# Editing a minibinder against a RelE/ParE family toxin

The target is a type II toxin-antitoxin system RelE/ParE family toxin from Mobiluncus mulieris.

Target sequence: MSWEIIFSDEVAAWYQGLDLKTMNKADAVLSLLAEKGNQLRMPHSKALGSGLYELRFDANRVSHRITYVFEPVAKVITLTAFRKQRQNERQEIERARRVQERYLRAREEGKRDD

Starting binder sequence: MPRIKFKSREELEKFVDAALKNFSAYSKLSEDAKRKKLEEALEYLKEQYKVEETDDDDLTIVFDPSSSGGSGFSLSKLFEKFWKR

Co-folded model of the target and the binder:
């Protein structure tokens, strides 16, 4: 089964800025997410609670995180991308929750029956 | 299928140029030769993946997850393959 992964503007801009070595590793973990969807587990995915998840990989001594949510049918909606540092993770997760809330609110207002 | 969005043709060109700069031989090319290689890489990208253009000059690269070989997408491998052809 293959899951659709939708890049937010932020995640798209982050991806466009990667060098090829980092992009190769990002491609690999994104491929796993597309293959496994909600079955993807640590070390590549961590549940953050309230339906928020983070995709995880390391490249060039940098720990990358992409936050995302699931949508029916077999969709992954990405939200934010950040580089994990000792002191920024809490701040970045809180930012991702605000982006999630904004996304969910917009979805509720624009919901379509499909 | 991952969908990657570029704000304009110029943004896509910057992305491809940055990717090609990972190959040292590209960085040594004259400006005219770089422009020619960039155009070739853009045509190769359009041959391998769907490129959609919206009314706001946005470009979207759509990767078909059912492509041969069974799994995943890789722009990094696309650029490596382009360079070695």
């Amino acid at each position: 089964m293959s899951w659709e992964i939708i890049f937010s503007d932020e995640v798209a801009a982050w991806y466009q800025g990667l060098d090829l070595k980092t992009m190769n590793k990002a491609d690999a973990v994104l491929s796993l997410l597309a293959e496994k969807g909600n079955q993807l587990r640590m070390p590549h995915s961590k549940a953050l609670g309230s339906g928020l998840y983070e995709l995880r990989f390391d490249a060039n001594r940098v720990s990358h995180r992409i936050t995302y949510v699931f949508e029916p049918v077999a969709k992954v909606i990405t939200l934010t991308a950040f580089r994990k540092q000792r002191q920024n993770e809490r701040q970045e997760i809180e930012r991702a929750r605000r982006v999630q809330e904004r996304y969910l609110r917009a979805r509720e207002e624009g919901k379509r029956d499909d | 299928m991952p969908r990657i969005k570029f704000k304009s043709r110029e943004e896509l060109e910057k992305f491809v140029d940055a990717a090609l700069k990972n190959f040292s031989a590209y960085s040594k090319l004259s400006e005219d030769a770089k422009r020619k290689k960039l155009e070739e890489a853009l045509e190769y990208l359009k041959e391998q993946y769907k490129v959609e253009e919206t009314d706001d000059d946005d470009l979207t690269i759509v990767f078909d997850p059912s492509s041969s070989g069974g799994s995943g997408f890789s722009l990094s491998k696309l650029f490596e393959k382009f360079w070695k052809r």

All structures and binding effects here are computed predictions, with no experimental measurements behind them.

## 1. F6P + N22T + S76D + F79Y

The starting binder serves as the first template, the design each candidate is built from and compared with. Its Phe6 touches target Gln16, its Asn22 and Phe79 touch target Leu20, and its Ser76 hydrogen-bonds to target Asn24 and Asp27. What happens when all four change?

Result: Predicted affinity falls sharply, and no reliable binding arrangement emerges. Proline may disrupt the binder's first strand, and aspartate may repel target Asp27, but neither effect is isolated.

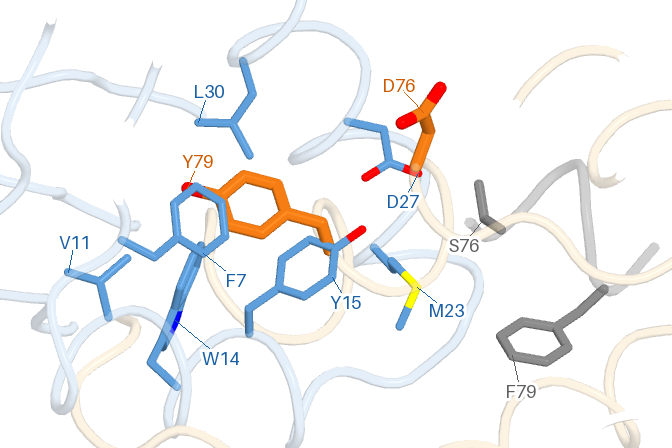
S76D + F79Y are overlaid on the template's pose near target Tyr15, Met23 and Asp27, with old side chains gray, new ones orange and target residues blue. Here and below, any dashes link polar atoms that lie close in one sampled model; the text counts only contacts that most of the models share.

## 2. F6H + P65N + F73H + L75H

Binder Phe6 meets target Gln16, while binder Pro65 has no lasting contact. Binder Phe73 and Leu75 both rest against target Tyr15. How do more polar replacements fare?

Result: Computed binding goes far down, leaving the binder's placement uncertain. Weaker hydrophobic packing around target Tyr15 is plausible, although any of the edits could contribute.

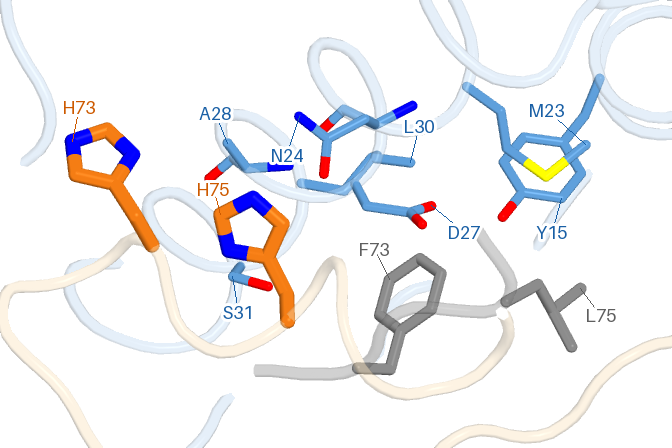
L75H + F73H are overlaid on the template's pose near target Tyr15, Asp27, Leu30 and Ser31.

## 3. S76R

In helix 4, binder Ser76 lies against target Met23 and hydrogen-bonds to target Asn24 and Asp27. What does arginine do here?

Result: This edit alone brings a large fall in predicted affinity, with no dependable model of the complex. Arginine could in principle pair with target Asp27, but its long, charged side chain probably fits this spot poorly.

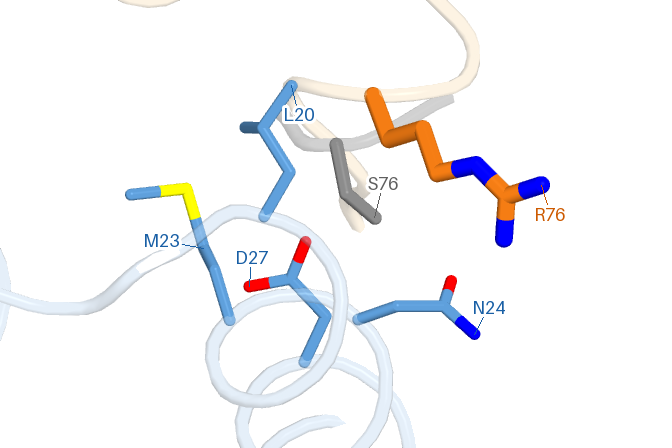
S76R is shown with target Leu20, Met23, Asn24 and Asp27.

## 4. R3W

Binder Arg3, in strand 1, forms a backbone hydrogen bond with target Ile5. What follows from giving it a large aromatic side chain?

Result: Computed binding goes down. The tryptophan keeps the backbone bond and reaches target Ser31 and Ala34, but the binder shifts. Its Met1 loses backbone pairing with target Trp3, and its Ile4 and Phe6 leave target Tyr15 and Gln16, respectively. The new packing apparently does not repay these losses.

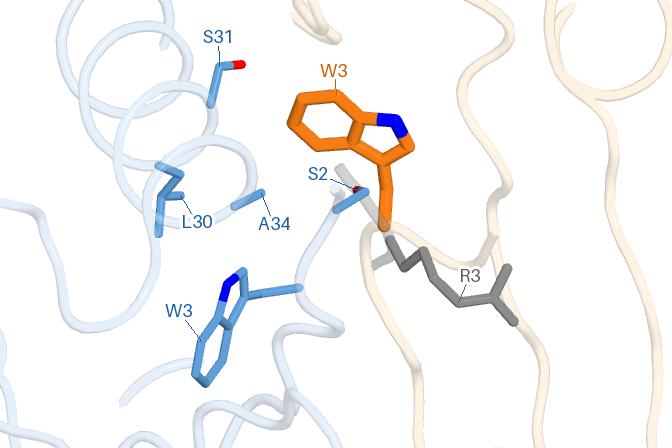
R3W is shown near target Trp3, Ser31 and Ala34, with the old binder overlaid on the new pose.

## 5. D57G

Binder Asp57 sits in strand 3 and makes no persistent contact with the target. Does removing its side chain matter?

Result: Predicted affinity rises, and D57G enters the template. The glycine makes no lasting contact either, but binder Met1 and Pro2 now engage target Ile5, and binder Lys5 forms a salt bridge with target Asp9. The effect seems indirect, perhaps arising from added flexibility or reduced negative charge.

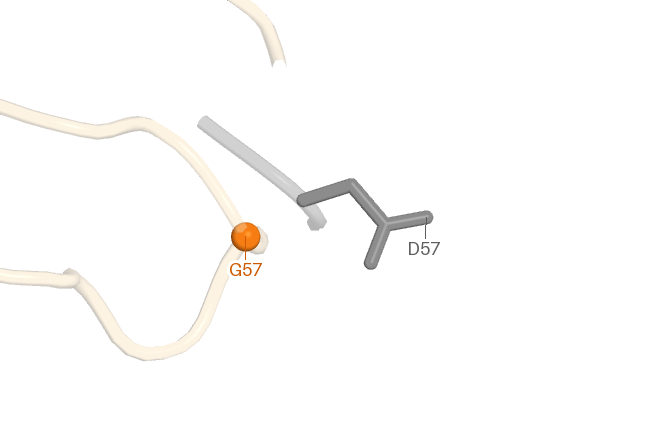
D57G is shown with no target residue near enough to draw.

## 6. F6Y

In strand 1, binder Phe6 leans on target Gln16. What is the effect of adding a hydroxyl to its ring?

Result: The edit sends computed binding down. The tyrosine only grazes target Gln16, and neighboring binder Lys5 loses both its salt bridge to target Asp9 and its backbone hydrogen bond to target Gln16. Accommodating the hydroxyl may displace this stretch of strand.

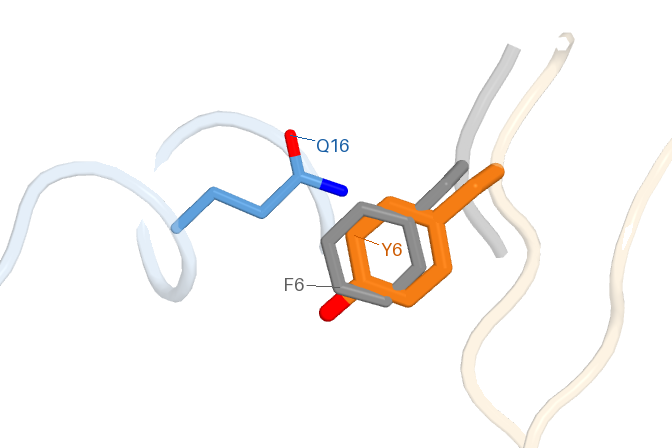
F6Y is shown beside target Gln16.

## 7. P2G

Binder Pro2 rests against target Ile5 at the start of strand 1. What happens when rigid proline becomes flexible glycine?

Result: Predicted affinity rises greatly, so P2G joins D57G in the template. The glycine itself makes little contact, but the binder repositions. Its Arg3 gains backbone pairing with target Trp3, and its Lys5 with target Ile5, although contacts elsewhere are lost, including the salt bridge from that lysine to target Asp9. Removing proline probably lets the two strands align better.

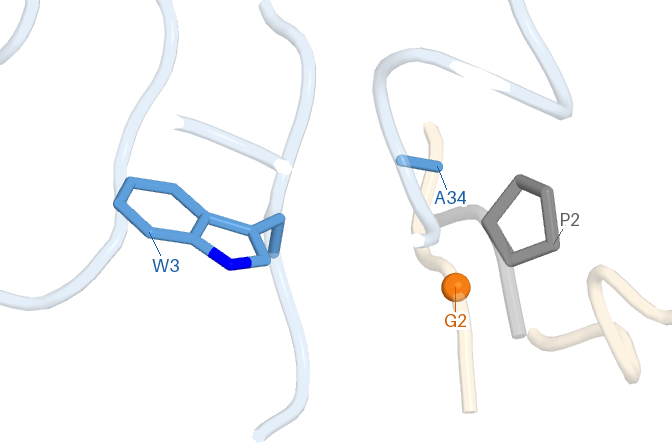
P2G is shown near target Trp3 and Ala34, with the old binder overlaid on the new pose.

## 8. R3K + N22H + S66K + S76Y

Binder Arg3 forms a salt bridge with target Glu4, and binder Asn22 touches target Asp19 and Leu20. Binder Ser66 has no stable contact, while binder Ser76 meets target Leu20, Met23, Asn24 and Asp27. How does this combination fare?

Result: Computed binding goes up, and all four edits are carried forward. Binder Lys3 keeps the strand pairing without the salt bridge. Binder His22 hydrogen-bonds to the backbone of target Leu18 and extends its packing to target Met23. Binder Tyr76 retains only target Leu20, and binder Lys66 stays unengaged.

Elsewhere, binder Thr60 and Ser67 gain hydrogen bonds to target Glu4 and Glu35, respectively. These gains may outweigh the losses, but no single edit can take the credit.

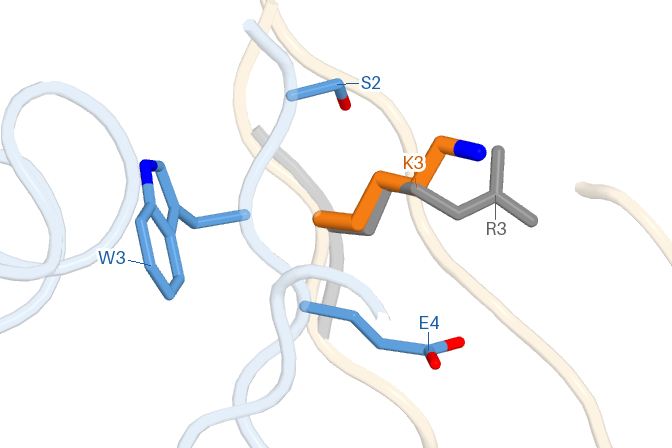
R3K is shown with target Ser2, Trp3 and Glu4.

## 9. F15Q

From helix 1, binder Phe15 nestles among target Phe7, Ala12, Tyr15 and Gln16. How does glutamine compare?

Result: There is a steep fall in predicted affinity. The glutamine hydrogen-bonds to the backbone of target Ala12 and Gln16 but no longer packs against target Phe7 or Ala12. Polar bonds appear to be a poor substitute for a ring on this largely hydrophobic patch.

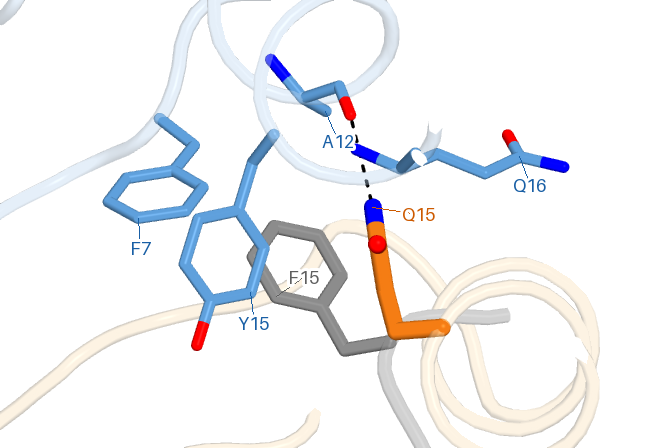
F15Q is shown among target Phe7, Ala12, Tyr15 and Gln16.

## 10. L75F

Binder Leu75, in helix 4, contacts target Tyr15 and bonds through its backbone to target Asp27. Does a larger hydrophobic residue change anything?

Result: Computed binding stays about level, and the template keeps leucine. Phenylalanine preserves both interactions, suggesting that either side chain covers target Tyr15 adequately.

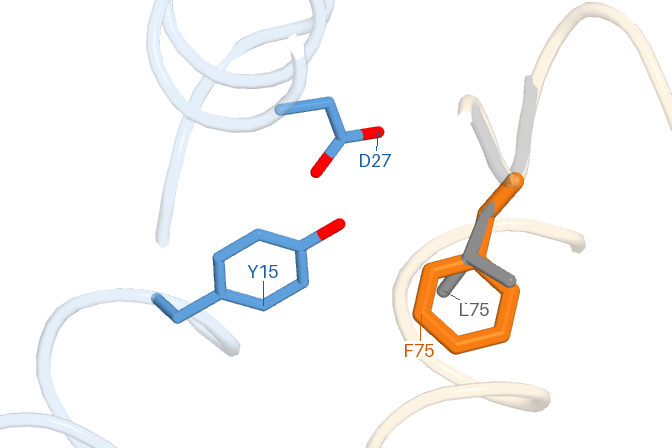
L75F is shown beside target Tyr15 and Asp27.

## 11. I4L

Binder Ile4 projects from strand 1 onto target Phe7. What does moving its side-chain branch do?

Result: Predicted affinity is essentially unchanged, so isoleucine stays. Leucine touches target Ile5 as well as Phe7, while hydrogen bonds to target Glu4 and Glu35 disappear elsewhere. The gains and losses may roughly cancel.

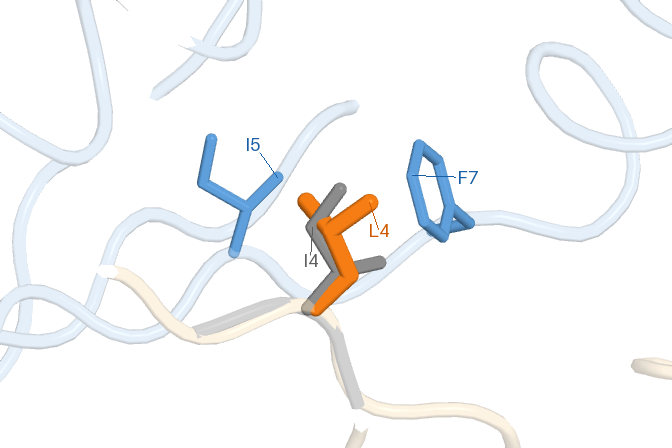
I4L is shown with target Ile5 and Phe7.

## 12. E11A

Binder Glu11, in helix 1, lies near target Asp9, which is also negatively charged. What happens with alanine in its place?

Result: Computed binding goes down, even though the like-charge pairing is gone. The alanine has no consistent target contact, binder Phe6 leaves target Phe7, and the hydrogen bonds to target Glu4 and Glu35 are lost. Glutamate may help position nearby parts of the binder, but its own target contacts do not explain the outcome.

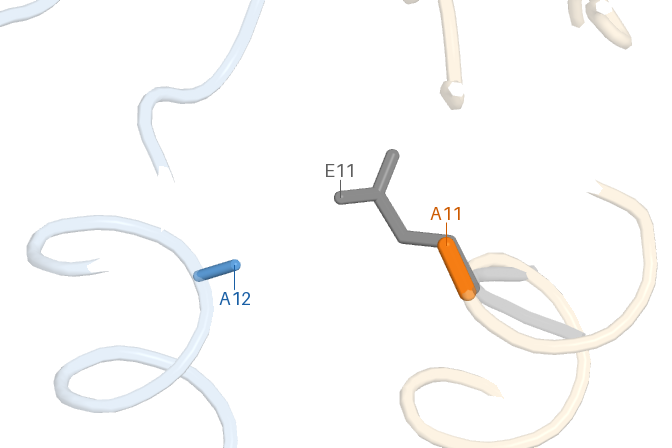
E11A is shown near target Ala12.

## 13. F73P

Binder Phe73, in a loop, lies against target Asp27 and makes a backbone hydrogen bond to target Ser31. How does proline behave here?

Result: Predicted affinity falls a long way. The proline hardly reaches target Asp27, and the bond to target Ser31 is gone. Proline lacks both an aromatic ring and a backbone NH, and its rigidity may also reshape the loop.

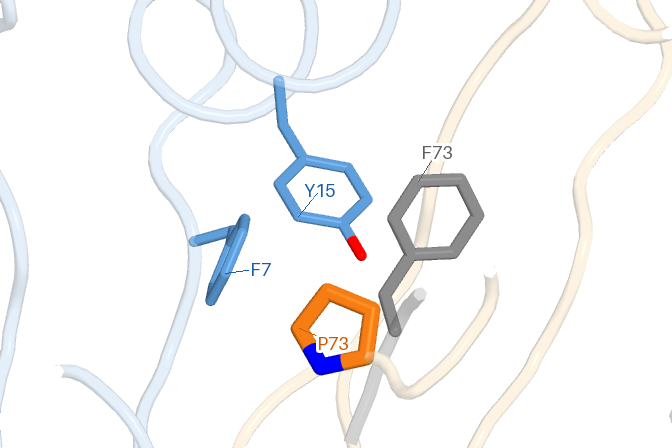
F73P is shown with target Phe7 and Tyr15, with the old binder overlaid on the new pose.

## 14. I4W + F6M + S67Y + F73V

Binder Ile4 and Phe6 both touch target Phe7. Binder Ser67 hydrogen-bonds to target Glu35, and binder Phe73 meets target Asp27 and Ser31. What comes of redistributing bulk among them?

Result: The candidate's computed binding goes down. Binder Trp4 spreads across target Ile5, Phe7, Tyr15, Asp27 and Leu30, and binder Met6 still touches target Phe7. However, binder Val73 meets target Ser31 without the hydrogen bond, and binder Phe63, Pro65 and Tyr67 disengage from the target helix. Those losses may outweigh the tryptophan's reach, though the edits cannot be separated.

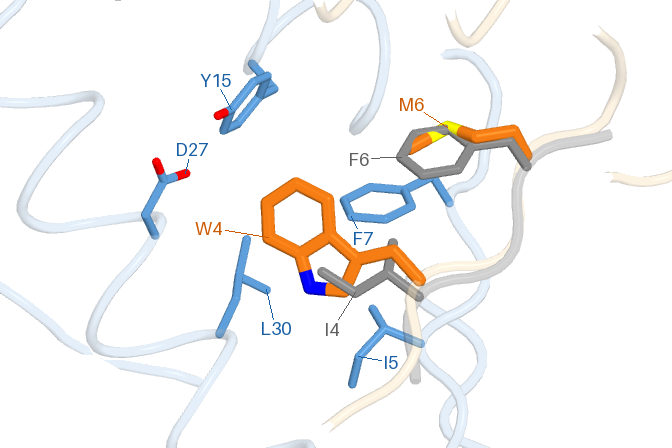
I4W + F6M are shown with target Ile5, Phe7, Tyr15, Asp27 and Leu30.

## 15. F15H

Binder Phe15 contacts target Phe7, Ala12, Tyr15 and Gln16. How does a smaller, polar ring compare?

Result: Predicted affinity falls, although histidine keeps these contacts and adds a hydrogen bond to target Gln16. Taken with the larger loss for glutamine, this suggests that both ring shape and hydrophobic character matter here.

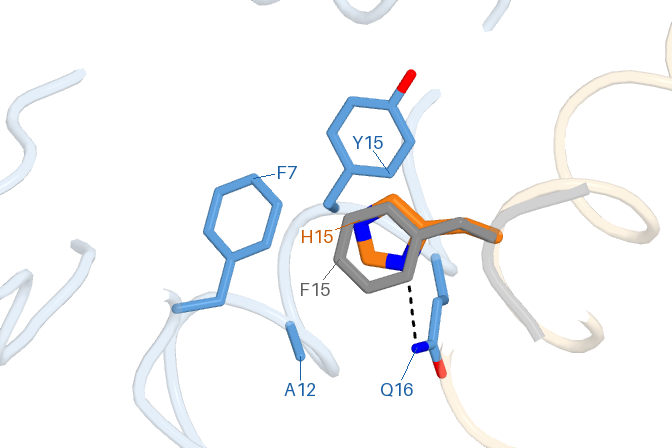
F15H is shown among target Phe7, Ala12, Tyr15 and Gln16.

## 16. K3R + I4V + F15Y + L75A

Binder Lys3 pairs with the backbone of target Trp3 and Ile5. Binder Ile4 touches target Phe7, binder Leu75 touches target Tyr15, and binder Phe15 touches both. What do these edits do together?

Result: Computed binding goes down steeply, and the binder cannot be placed with confidence. Trimming two hydrophobic side chains while adding a hydroxyl to a third may undermine their shared packing, but the individual effects are unknown.

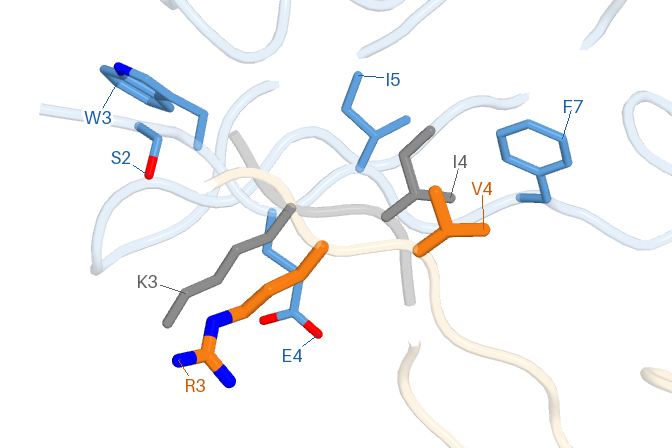
K3R + I4V are shown with target Trp3, Glu4, Ile5 and Phe7.

## 17. M1L + F6Y + H22K + Y76R

Binder Met1 bonds through its backbone to target Ser2, and binder Phe6 touches target Phe7. Binder His22 and Tyr76 both contact target Leu20. How does replacing all four turn out?

Result: A large fall in predicted affinity follows, with no trustworthy arrangement to inspect. Long, charged side chains may suit target Leu20 poorly. F6Y and arginine at binder position 76 were each unfavorable on earlier templates, though neither is isolated here.

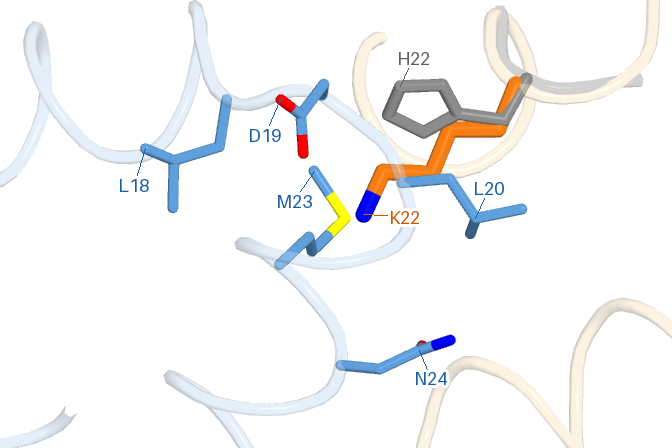
H22K is overlaid on the template's pose near target Leu18, Asp19, Leu20 and Met23.

## 18. A19E

Binder Ala19, in helix 1, just brushes target Met23. What does a longer, acidic side chain do?

Result: Computed binding goes sharply down. Contact with target Met23 remains marginal, while binder Lys14, Thr60 and Ser67 lose their target contacts. Glutamate may bring charge into a cramped, nonpolar space, but the contacts alone do not explain so large a change.

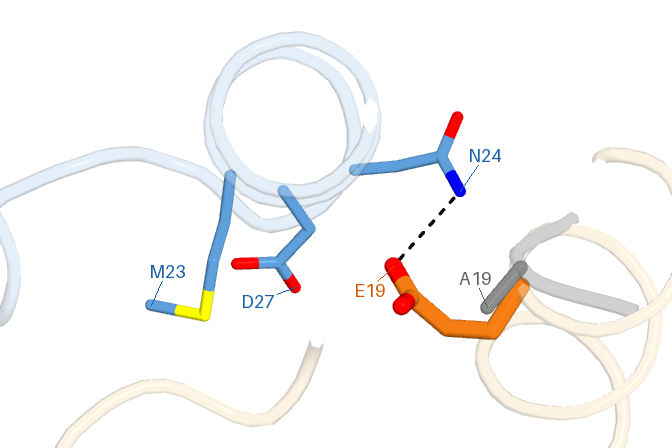
A19E is shown near target Met23, Asn24 and Asp27, with the old binder overlaid on the new pose.

## The final design and what the predictions favor

The best design is candidate 8, which carries P2G + R3K + N22H + D57G + S66K + S76Y. Its predicted affinity is far above that of the starting binder, and its interface is modelled with confidence.

Final binder sequence: MGKIKFKSREELEKFVDAALKHFSAYSKLSEDAKRKKLEEALEYLKEQYKVEETDDGDLTIVFDPKSSGGSGFSLYKLFEKFWKR

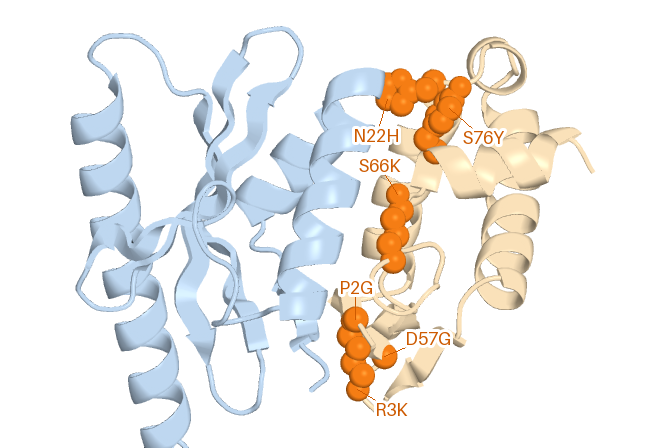
The final complex is shown with the target pale blue, the binder pale orange and side chains that differ from the start as orange spheres.

The predictions favor a binder strand whose positions 3 and 5 pair with the backbone of target Trp3 and Ile5, with glycine preferred to proline at binder position 2. Beside this strand, they favor hydrophobic cover for target Phe7 and Tyr15. In the binder, that means phenylalanine at 6 and 15, isoleucine or leucine at 4, and leucine or phenylalanine at 75.

Along the target's helical surface, the favored design has binder Phe73 against target Asp27, with its backbone bonded to target Ser31. Binder His22 and Tyr76 meet target Leu20, although their support comes only from a combined edit. Binder Gly57 and Glu11 are also preferred, apparently for indirect reasons.

The binder changes that the predictions disfavor are polar residues at 15, proline at 73, arginine at 76, glutamate at 19, tyrosine at 6 and tryptophan at 3. Overall, they favor keeping the strands aligned and the hydrophobic patch covered over adding contacts at the expense of either.